Student: The target is an HTH luxR-type domain-containing protein.

Target sequence: MLFINQMKKNIKLYLSHIFNDSDVFTFAYFMMNKDEGHPAYMISDYPAGWLNQYRNYGFQKIDPVMLIACRKFTPFSWQNNPNLPDQNFYKMSSDYALDNGYTFTLHDPDNNLATLTIIQMKQGADFYDVIEREKDKFQMLLITTHEKVIRFFDARKEQVTEGTEQEPCRLSPREKEVLFWASVGKTYNEISTILSIREGTVKFHIRNIINKLGVANAKHAITRAMELKLLS

Starting minibinder: GDSDDDIDFEKLSREERLALGLALAIRAGELDLALKIASEMTKGELAEFFFAMSESDFENNSTLREVQERVMQ

Computed backbone of the complex, before any changes:
């Protein structure tokens, strides 16, 4: 189903944006149901060769990071961790240079384990300091990412009934012009000058646009943007 | 009025204005306007915008799907 993969792409692009320095850091979101153990789901910018091996050989069953994550509520560093008794698992995949990592955990009401792992790809002194400063934000990032993944899987498991296509509420040519300039940051007075109309007329058009399209929809768009700011 | 409840673009941050404008253009089915607004957004801002959308939003709005396809390539 073409649209199911779109949400995976959106999540991957967003996580890539958050971790910005993909040359320095890589990320892996992982999810499995703890009762079944079987569909392991991953979203990652890590090399596809490793991801294919991990999935094909069921490495989640022997990966010491995942074994710890199954039993742990709080995020944990890979550095100086006595519960990671053997890092030879990662050395056996030495082509992929997995040196330093930090894993966030989430256990949901349906008994799924979800993790977000951040791995340092390029040496730098600041990795753990950066992670510790942003710990709360990365934990919330895991929570919001996992919610989207679960909804994605729920849509795949259920026969999705055809959605009702929303009928467009077309804008007048003047409303389109006003919306564009307002969106890019022109004041209403500046817009009035650009369009050679009165400022009161600009304000009238703004109100009409929002009323045509729904105040609730407009407030939801703003709220969604604010929620993501809290994650950044 | 004295309009604590009124949506006012002049009180919004850059990211909020662009997200609101893009959302409104998409809801209106105005593809060309949506693409024009999206061209003022960074790749990160676009990634945030699309991350905030639900699966239902993508299923129910062809303008949303078309905008993403064109701007995220």

Tutor: Every structure and binding change we discuss is a model's prediction rather than a measurement.

Student: What do L24Q, R27T and M72S do in round 1?

Tutor: Predicted affinity falls sharply, so the starting design remains our reference, the best so far. There, binder Leu24 rests on target Leu179 and Leu213, binder Arg27 hydrogen-bonds to target Gln166 and the Leu213 backbone, and binder Met72 touches target Leu13. The variant cannot be placed reliably. Polar glutamine between two leucines is a plausible problem, though no mutation is isolated.

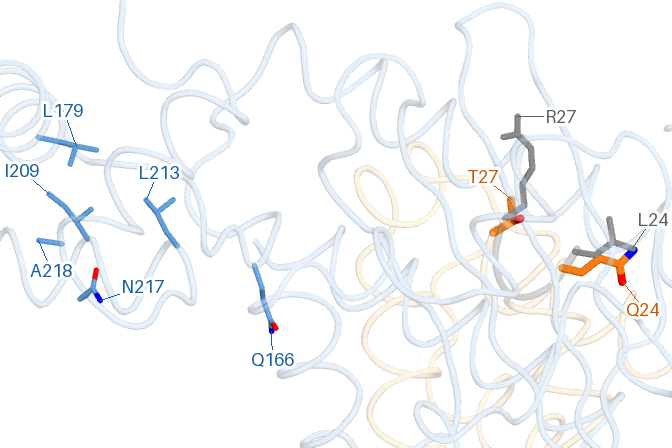
R27T and L24Q near target Gln166, Leu179 and Leu213, with old side chains gray, new ones orange and target residues blue. Only one of the repeated predictions is pictured each time, with dashes for its possible hydrogen bonds; the text follows the consensus of the predictions, so the two can differ.

Student: How about L33T, S54L and F58L in round 2?

Tutor: They are predicted to be neutral and are not kept. Shortening binder Leu33 gives up most of its packing on target Lys176, Leu179 and Phe180, and binder position 58 disengages. Meanwhile, the new Leu54 settles against target Met7, Asn10, Ile11 and Lys148, perhaps offsetting those losses.

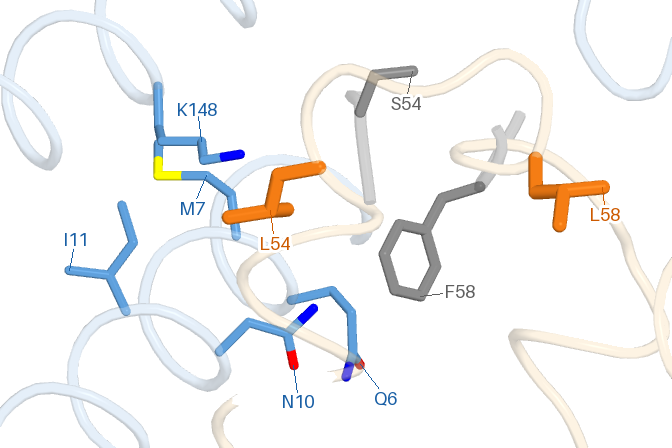
S54L and F58L beside target Gln6, Met7, Asn10, Ile11 and Lys148.

Student: Round 3 combines R17L, A28P and L33H. What happens?

Tutor: This is a much poorer predicted binder, with no dependable pose. In the reference, binder Arg17 meets target Ser183 and Gly185, while binder Ala28 nestles against target Leu171 and Leu213. Proline could distort the binder's first helix, and histidine may suit Leu33's largely hydrophobic site poorly.

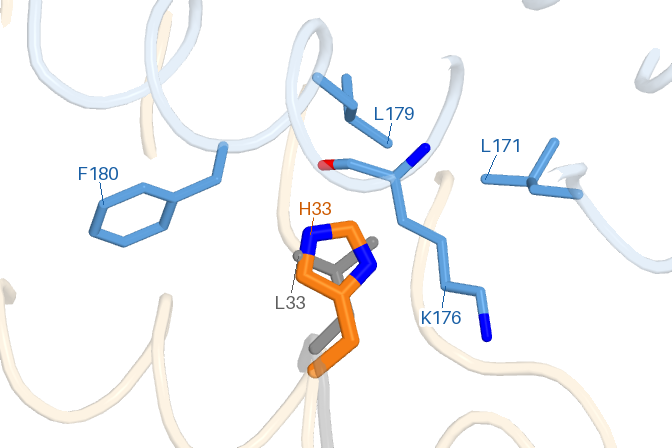
L33H overlaid on the earlier pose, near target Lys176, Leu179 and Phe180.

Student: And A23L with L33R in round 4?

Tutor: The pair is predicted to diminish binding greatly, again leaving the pose uncertain. Binder Ala23 only grazes target Ala221 in the reference. Arginine at binder position 33 would bring positive charge near target Lys176, which may be harder to accommodate than round 2's small threonine.

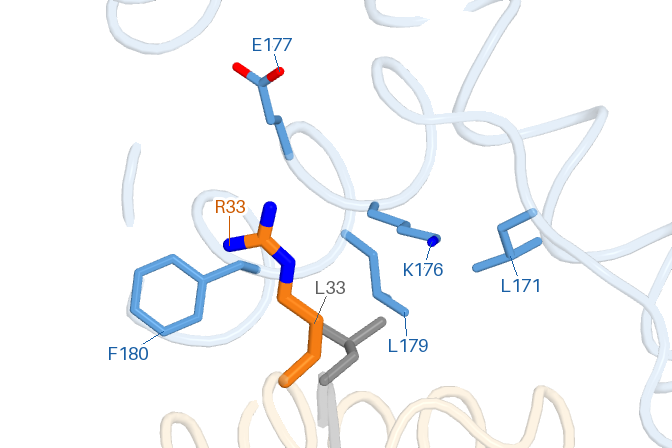
L33R among target Lys176, Glu177, Leu179 and Phe180.

Student: What comes of A28M and K36Y in round 5?

Tutor: Predicted affinity decreases. Binder Tyr36 contacts target Phe180, just as lysine does. Binder Met28 reaches further than alanine, to target Cys169 and Lys212, but binder Glu30 loses its hydrogen bond to the target's Leu171 backbone. The added bulk may displace the neighboring binder loop.

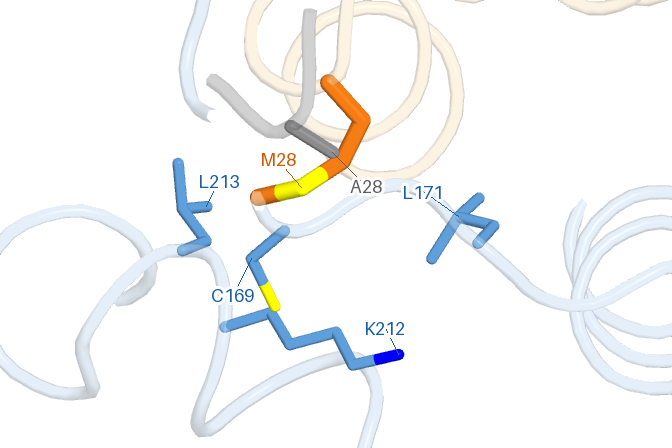
A28M against target Cys169, Leu171, Lys212 and Leu213.

Student: Round 6 brings R27K, E48K and E59Q. How does it fare?

Tutor: Predicted affinity is about level, so the starting design stays. Binder Lys27 lacks arginine's hydrogen bonds to target Gln166 and Leu213. In possible compensation, binder Lys48 bonds to the target's Leu228 backbone and binder Gln59 leans on target Phe3.

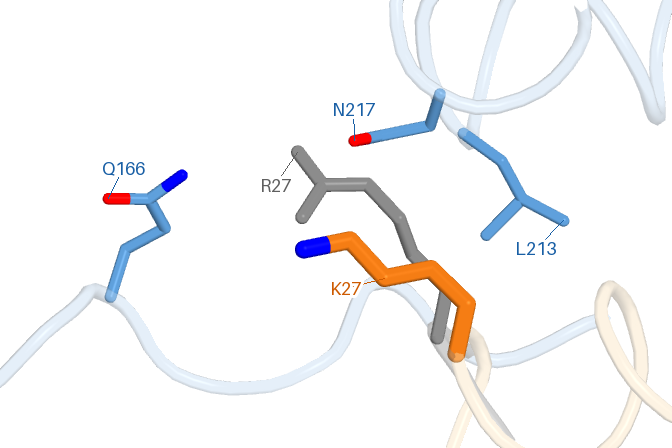
R27K near target Gln166, Leu213 and Asn217.

Student: What about E48K with E59A in round 7?

Tutor: Predicted affinity rises, and this becomes the reference. Lys48, in the binder's third helix, keeps the contact with target Tyr14 and adds Leu228. Ala59, in its fourth helix, touches target Phe3 and removes a negative charge near target Glu165. Better packing and less repulsion could both contribute.

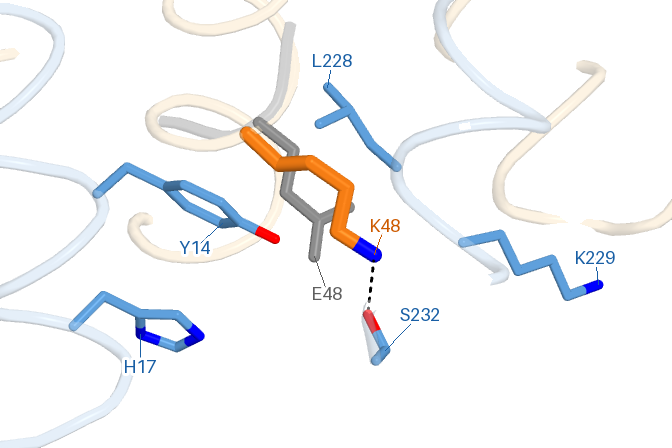
E48K beside target Tyr14 and Leu228.

Student: Round 8 has E40R, A52P and S54D. What is the effect?

Tutor: The set is predicted to be deleterious. Binder Arg40 still touches target Val184, but binder Pro52 loses alanine's contact with target Leu228, and the salt bridge from binder Asp57 to target Arg224 disappears. Proline may unsettle the end of the binder's third helix.

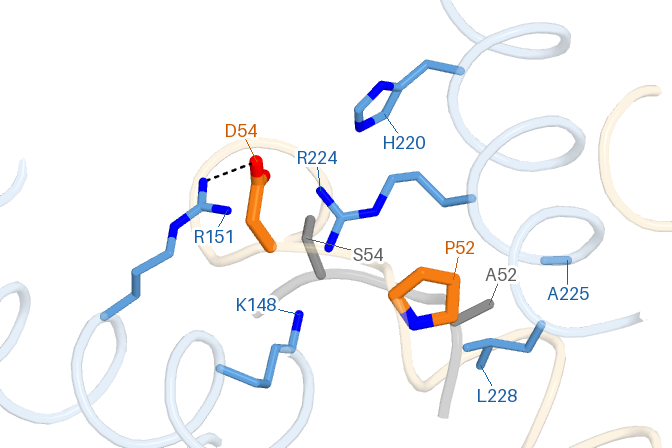
A52P and S54D near target Lys148, Arg224 and Leu228.

Student: And G21L, K36M and A47L in round 9?

Tutor: Predicted affinity drops steeply. Binder Leu21 gains packing on target Ala182 and Ser183, binder Met36 stays on target Phe180, and binder position 47 shifts from target Tyr14 to Leu13 and His17. However, binder Ile7, Asp8 and Phe9 each lose a contact, suggesting that the larger residues push that loop out of place.

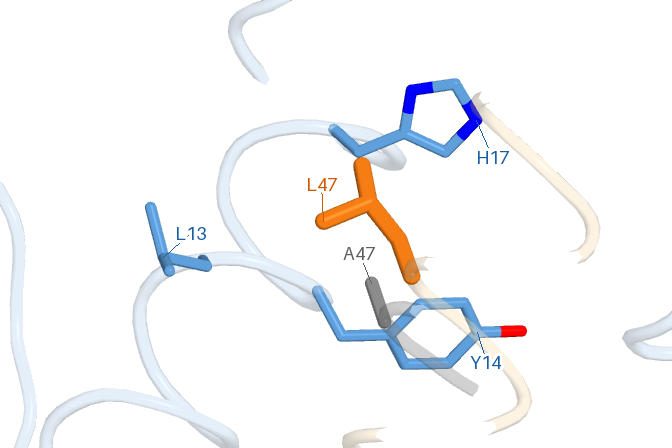
A47L near target Leu13, Tyr14 and His17.

Student: How do L24M, A28D and R65A do in round 10?

Tutor: They make a far poorer predicted binder. Binder Met24 adds target Ile209 and Ile210 to its contacts, and binder Arg65 has little to lose. Binder Asp28 hydrogen-bonds to the target backbone at Arg170 and Leu171, while binder Glu30 loses its own bond to Leu171. Putting a charge in alanine's snug site may cost more than the new bonds repay.

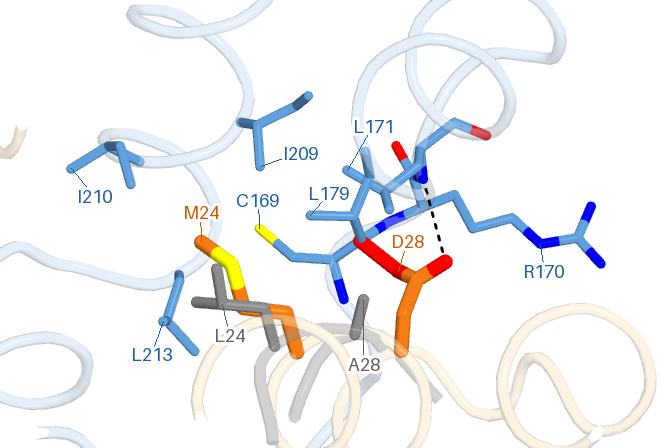
A28D and L24M among target Arg170, Leu171, Leu179 and Leu213.

Student: Round 11 tries F51L, A52R and E55D. What follows?

Tutor: Predicted affinity falls. Binder Phe51 packs against target Ile11, Tyr14, Thr144, Lys148 and Leu228, whereas leucine finds no lasting contact. Binder Asp55 forms a salt bridge with target Arg224, but binder Arg52, though bonded to target His220, brings a like charge near that arginine. Losing the broad aromatic ring is one likely cost.

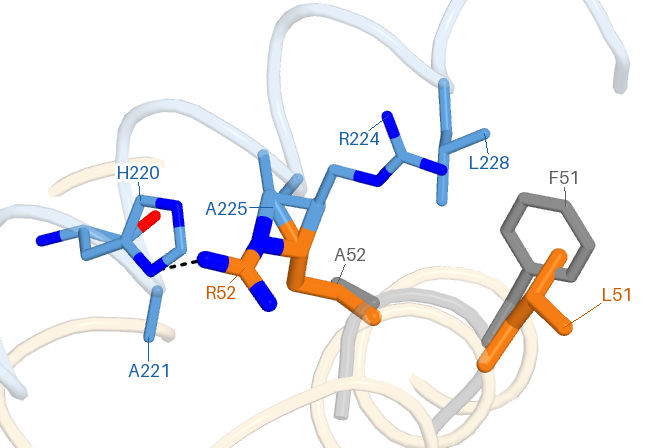
F51L and A52R near target His220 and Arg224, with the old binder overlaid on the new pose.

Student: What do E10W and R27L do in round 12?

Tutor: Predicted binding is essentially unchanged, and the round 7 design stays. Binder Trp10 gives up glutamate's contacts with target Thr187 and Tyr188, while binder position 27 moves from target Leu213 to Asn217. A new salt bridge from binder Glu55 to target Lys148 may compensate.

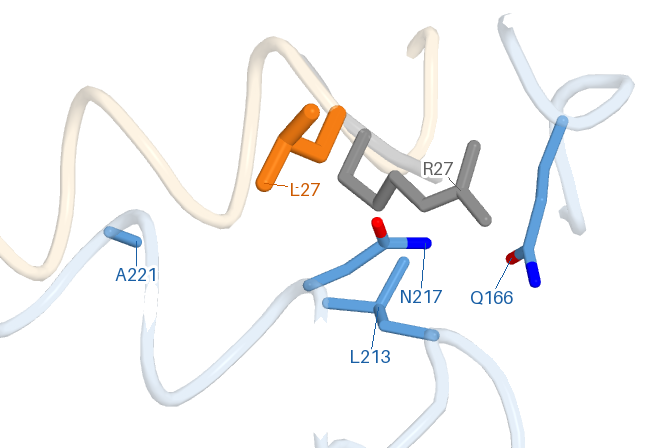
R27L beside target Leu213 and Asn217.

Student: And E10S, S13V and A23Q in round 13?

Tutor: They are predicted to boost binding, and all three enter the reference. Gln23, in the binder's first helix, packs against target Ala221 and Arg224 and hydrogen-bonds to the Ala221 backbone, a reach alanine lacks. Binder Ala28 also gains a backbone bond to target Cys169. Binder Ser10 and Val13 lose their predecessors' bonds to target Tyr188 and Lys229, so the gains presumably outweigh these losses.

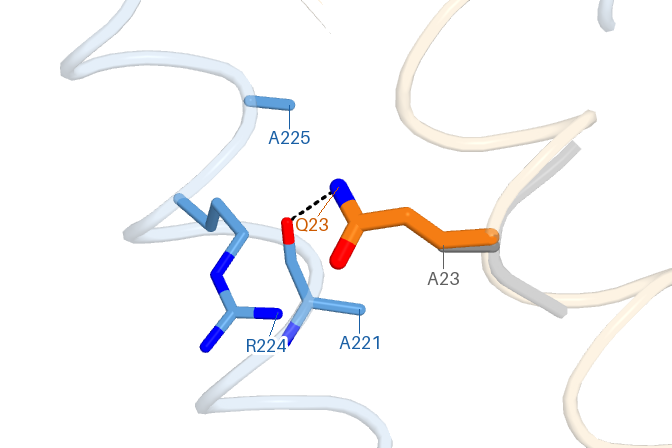
A23Q against target Ala221, Arg224 and Ala225.

Student: Round 14 introduces I7R, R27E and E40I. With what result?

Tutor: Predicted affinity decreases greatly. Binder Ile7 covers target Ile210, Ala218 and Ile222, but arginine retains only Ile210, and its charge probably suits that hydrophobic patch badly. Binder Glu27 touches target Leu213 and Asn217, and binder Ile40 stays on target Val184, though either could share the blame.

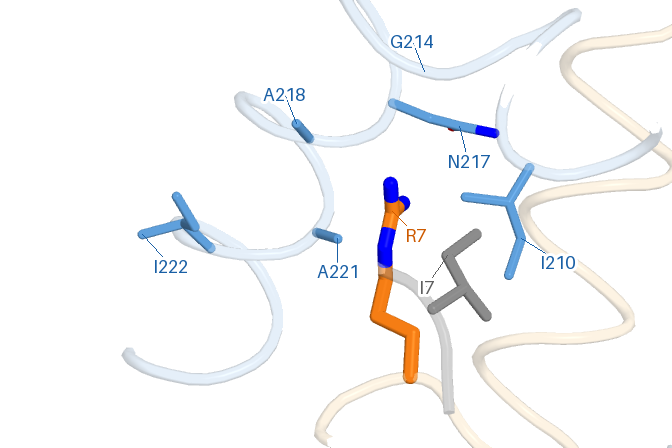
I7R near target Ile210, Ala218 and Ile222.

Student: What about L18M, A28F and N60E in round 15?

Tutor: The combination is predicted to be strongly deleterious. Binder Phe28 touches more of the target, yet loses alanine's backbone bonds to target Cys169 and Arg170, while binder Leu24 leaves target Leu213. That again suggests crowding. Binder Glu60 also loses a backbone bond to target Gln166, and binder Met18 slips off target Ser183.

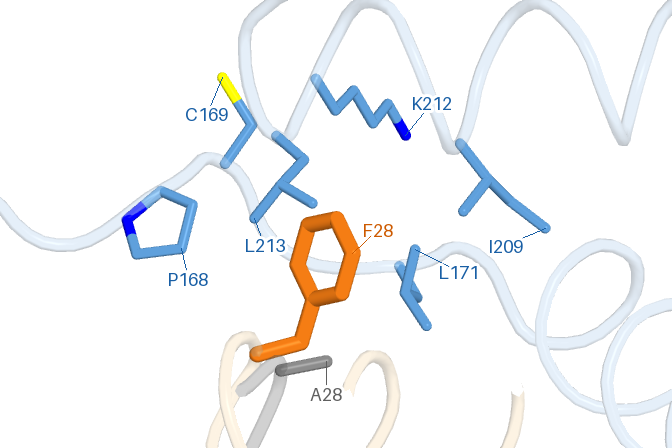
A28F among target Pro168, Cys169, Leu171 and Leu213.

Student: How do F9N and K48L fare in round 16?

Tutor: They are predicted to diminish binding severely. Binder Phe9 lies on target Leu179, Ala182 and Ser183, whereas asparagine offers just a hydrogen bond to the target's Lys186 backbone, probably a poor exchange. Binder Leu48 keeps target Tyr14 but trades Leu228 and Leu231 for Ala225, which may also matter.

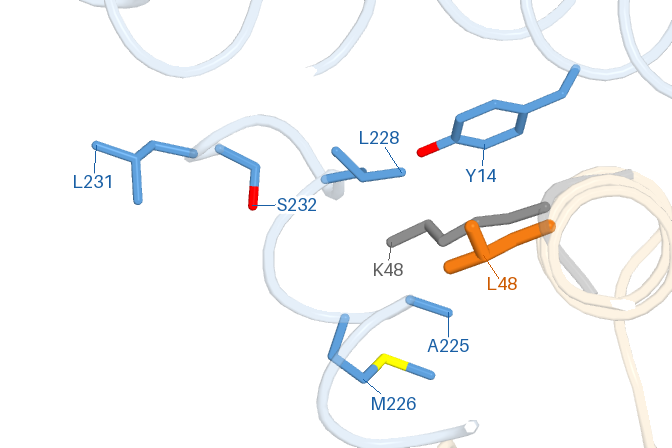
K48L near target Tyr14, Ala225, Leu228 and Leu231.

Student: And S10E, K36R and Q68N in round 17?

Tutor: Predicted affinity increases over the round 13 design, making this the reference. Restored binder Glu10 regains target Thr187 and Tyr188, and binder Asp8 and Phe9 bond to that tyrosine again. Binder Arg36 keeps target Phe180 and adds a salt bridge to target Glu177. Binder Asn68 preserves glutamine's hydrogen bonds to target Gln6 and Asn10. Binder Gln23 loses its bond to target Ala221, apparently an affordable trade.

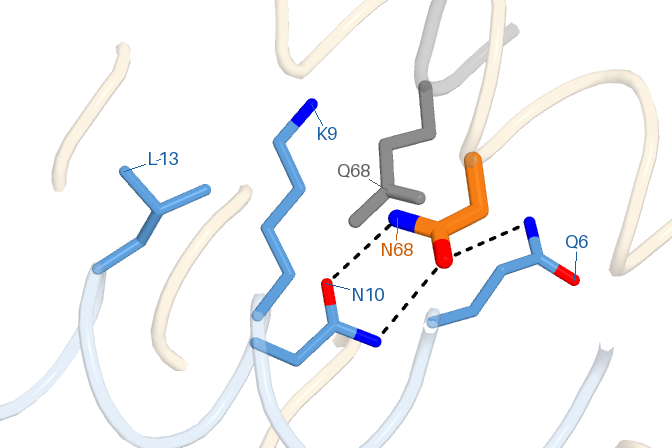
Q68N beside target Gln6 and Asn10.

Student: Which design is best overall?

Tutor: The round 17 design, a far better predicted binder than the start, with a confidently modelled interface. It carries S13V, A23Q, K36R, E48K, E59A and Q68N.

Its sequence: GDSDDDIDFEKLVREERLALGLQLAIRAGELDLALRIASEMTKGELAKFFFAMSESDFANNSTLREVNERVMQ

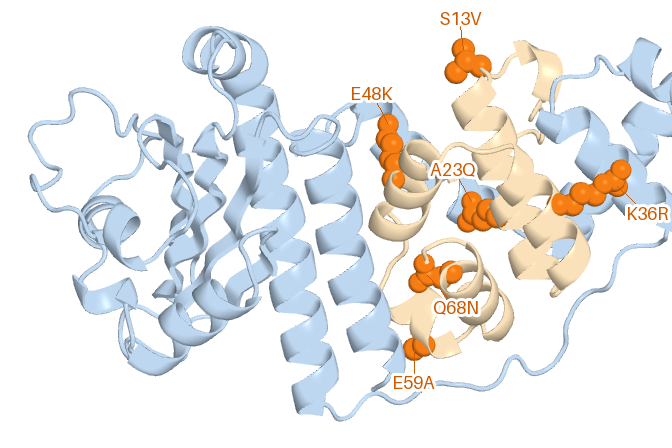
The final complex, with the target pale blue, the binder pale orange and side chains that differ from the start as orange spheres.

Student: So what does this target want from a binder?

Tutor: Since the mutations come in groups, the lessons are inferences. The predictions favor hydrophobic anchors: binder Ile7 on target Ile210, an aromatic Phe9 on target Leu179 and Tyr188, Leu24 between target Leu179 and Leu213, and an aromatic Phe51 on target Ile11, Tyr14 and Lys148. They favor small alanine at binder position 28, leaving room for binder Glu30 to bond to the target's Leu171 backbone. At binder position 33, leucine fits and threonine seems tolerable.

Around those anchors, the favored binder has Arg36 by target Glu177 and Phe180, Lys48 on target Tyr14, Ala59 on target Phe3, and an amide at position 68 for target Gln6 and Asn10. Binder positions 10 and 27 allow some variation.

The predictions argue against bulk or charge at binder position 28, histidine or arginine at 33, proline in the helices, and polar or smaller replacements for the anchors at 7, 9, 24 and 51. Extra contacts alone are a poor guide, because a larger side chain often gains them while its neighbors lose theirs.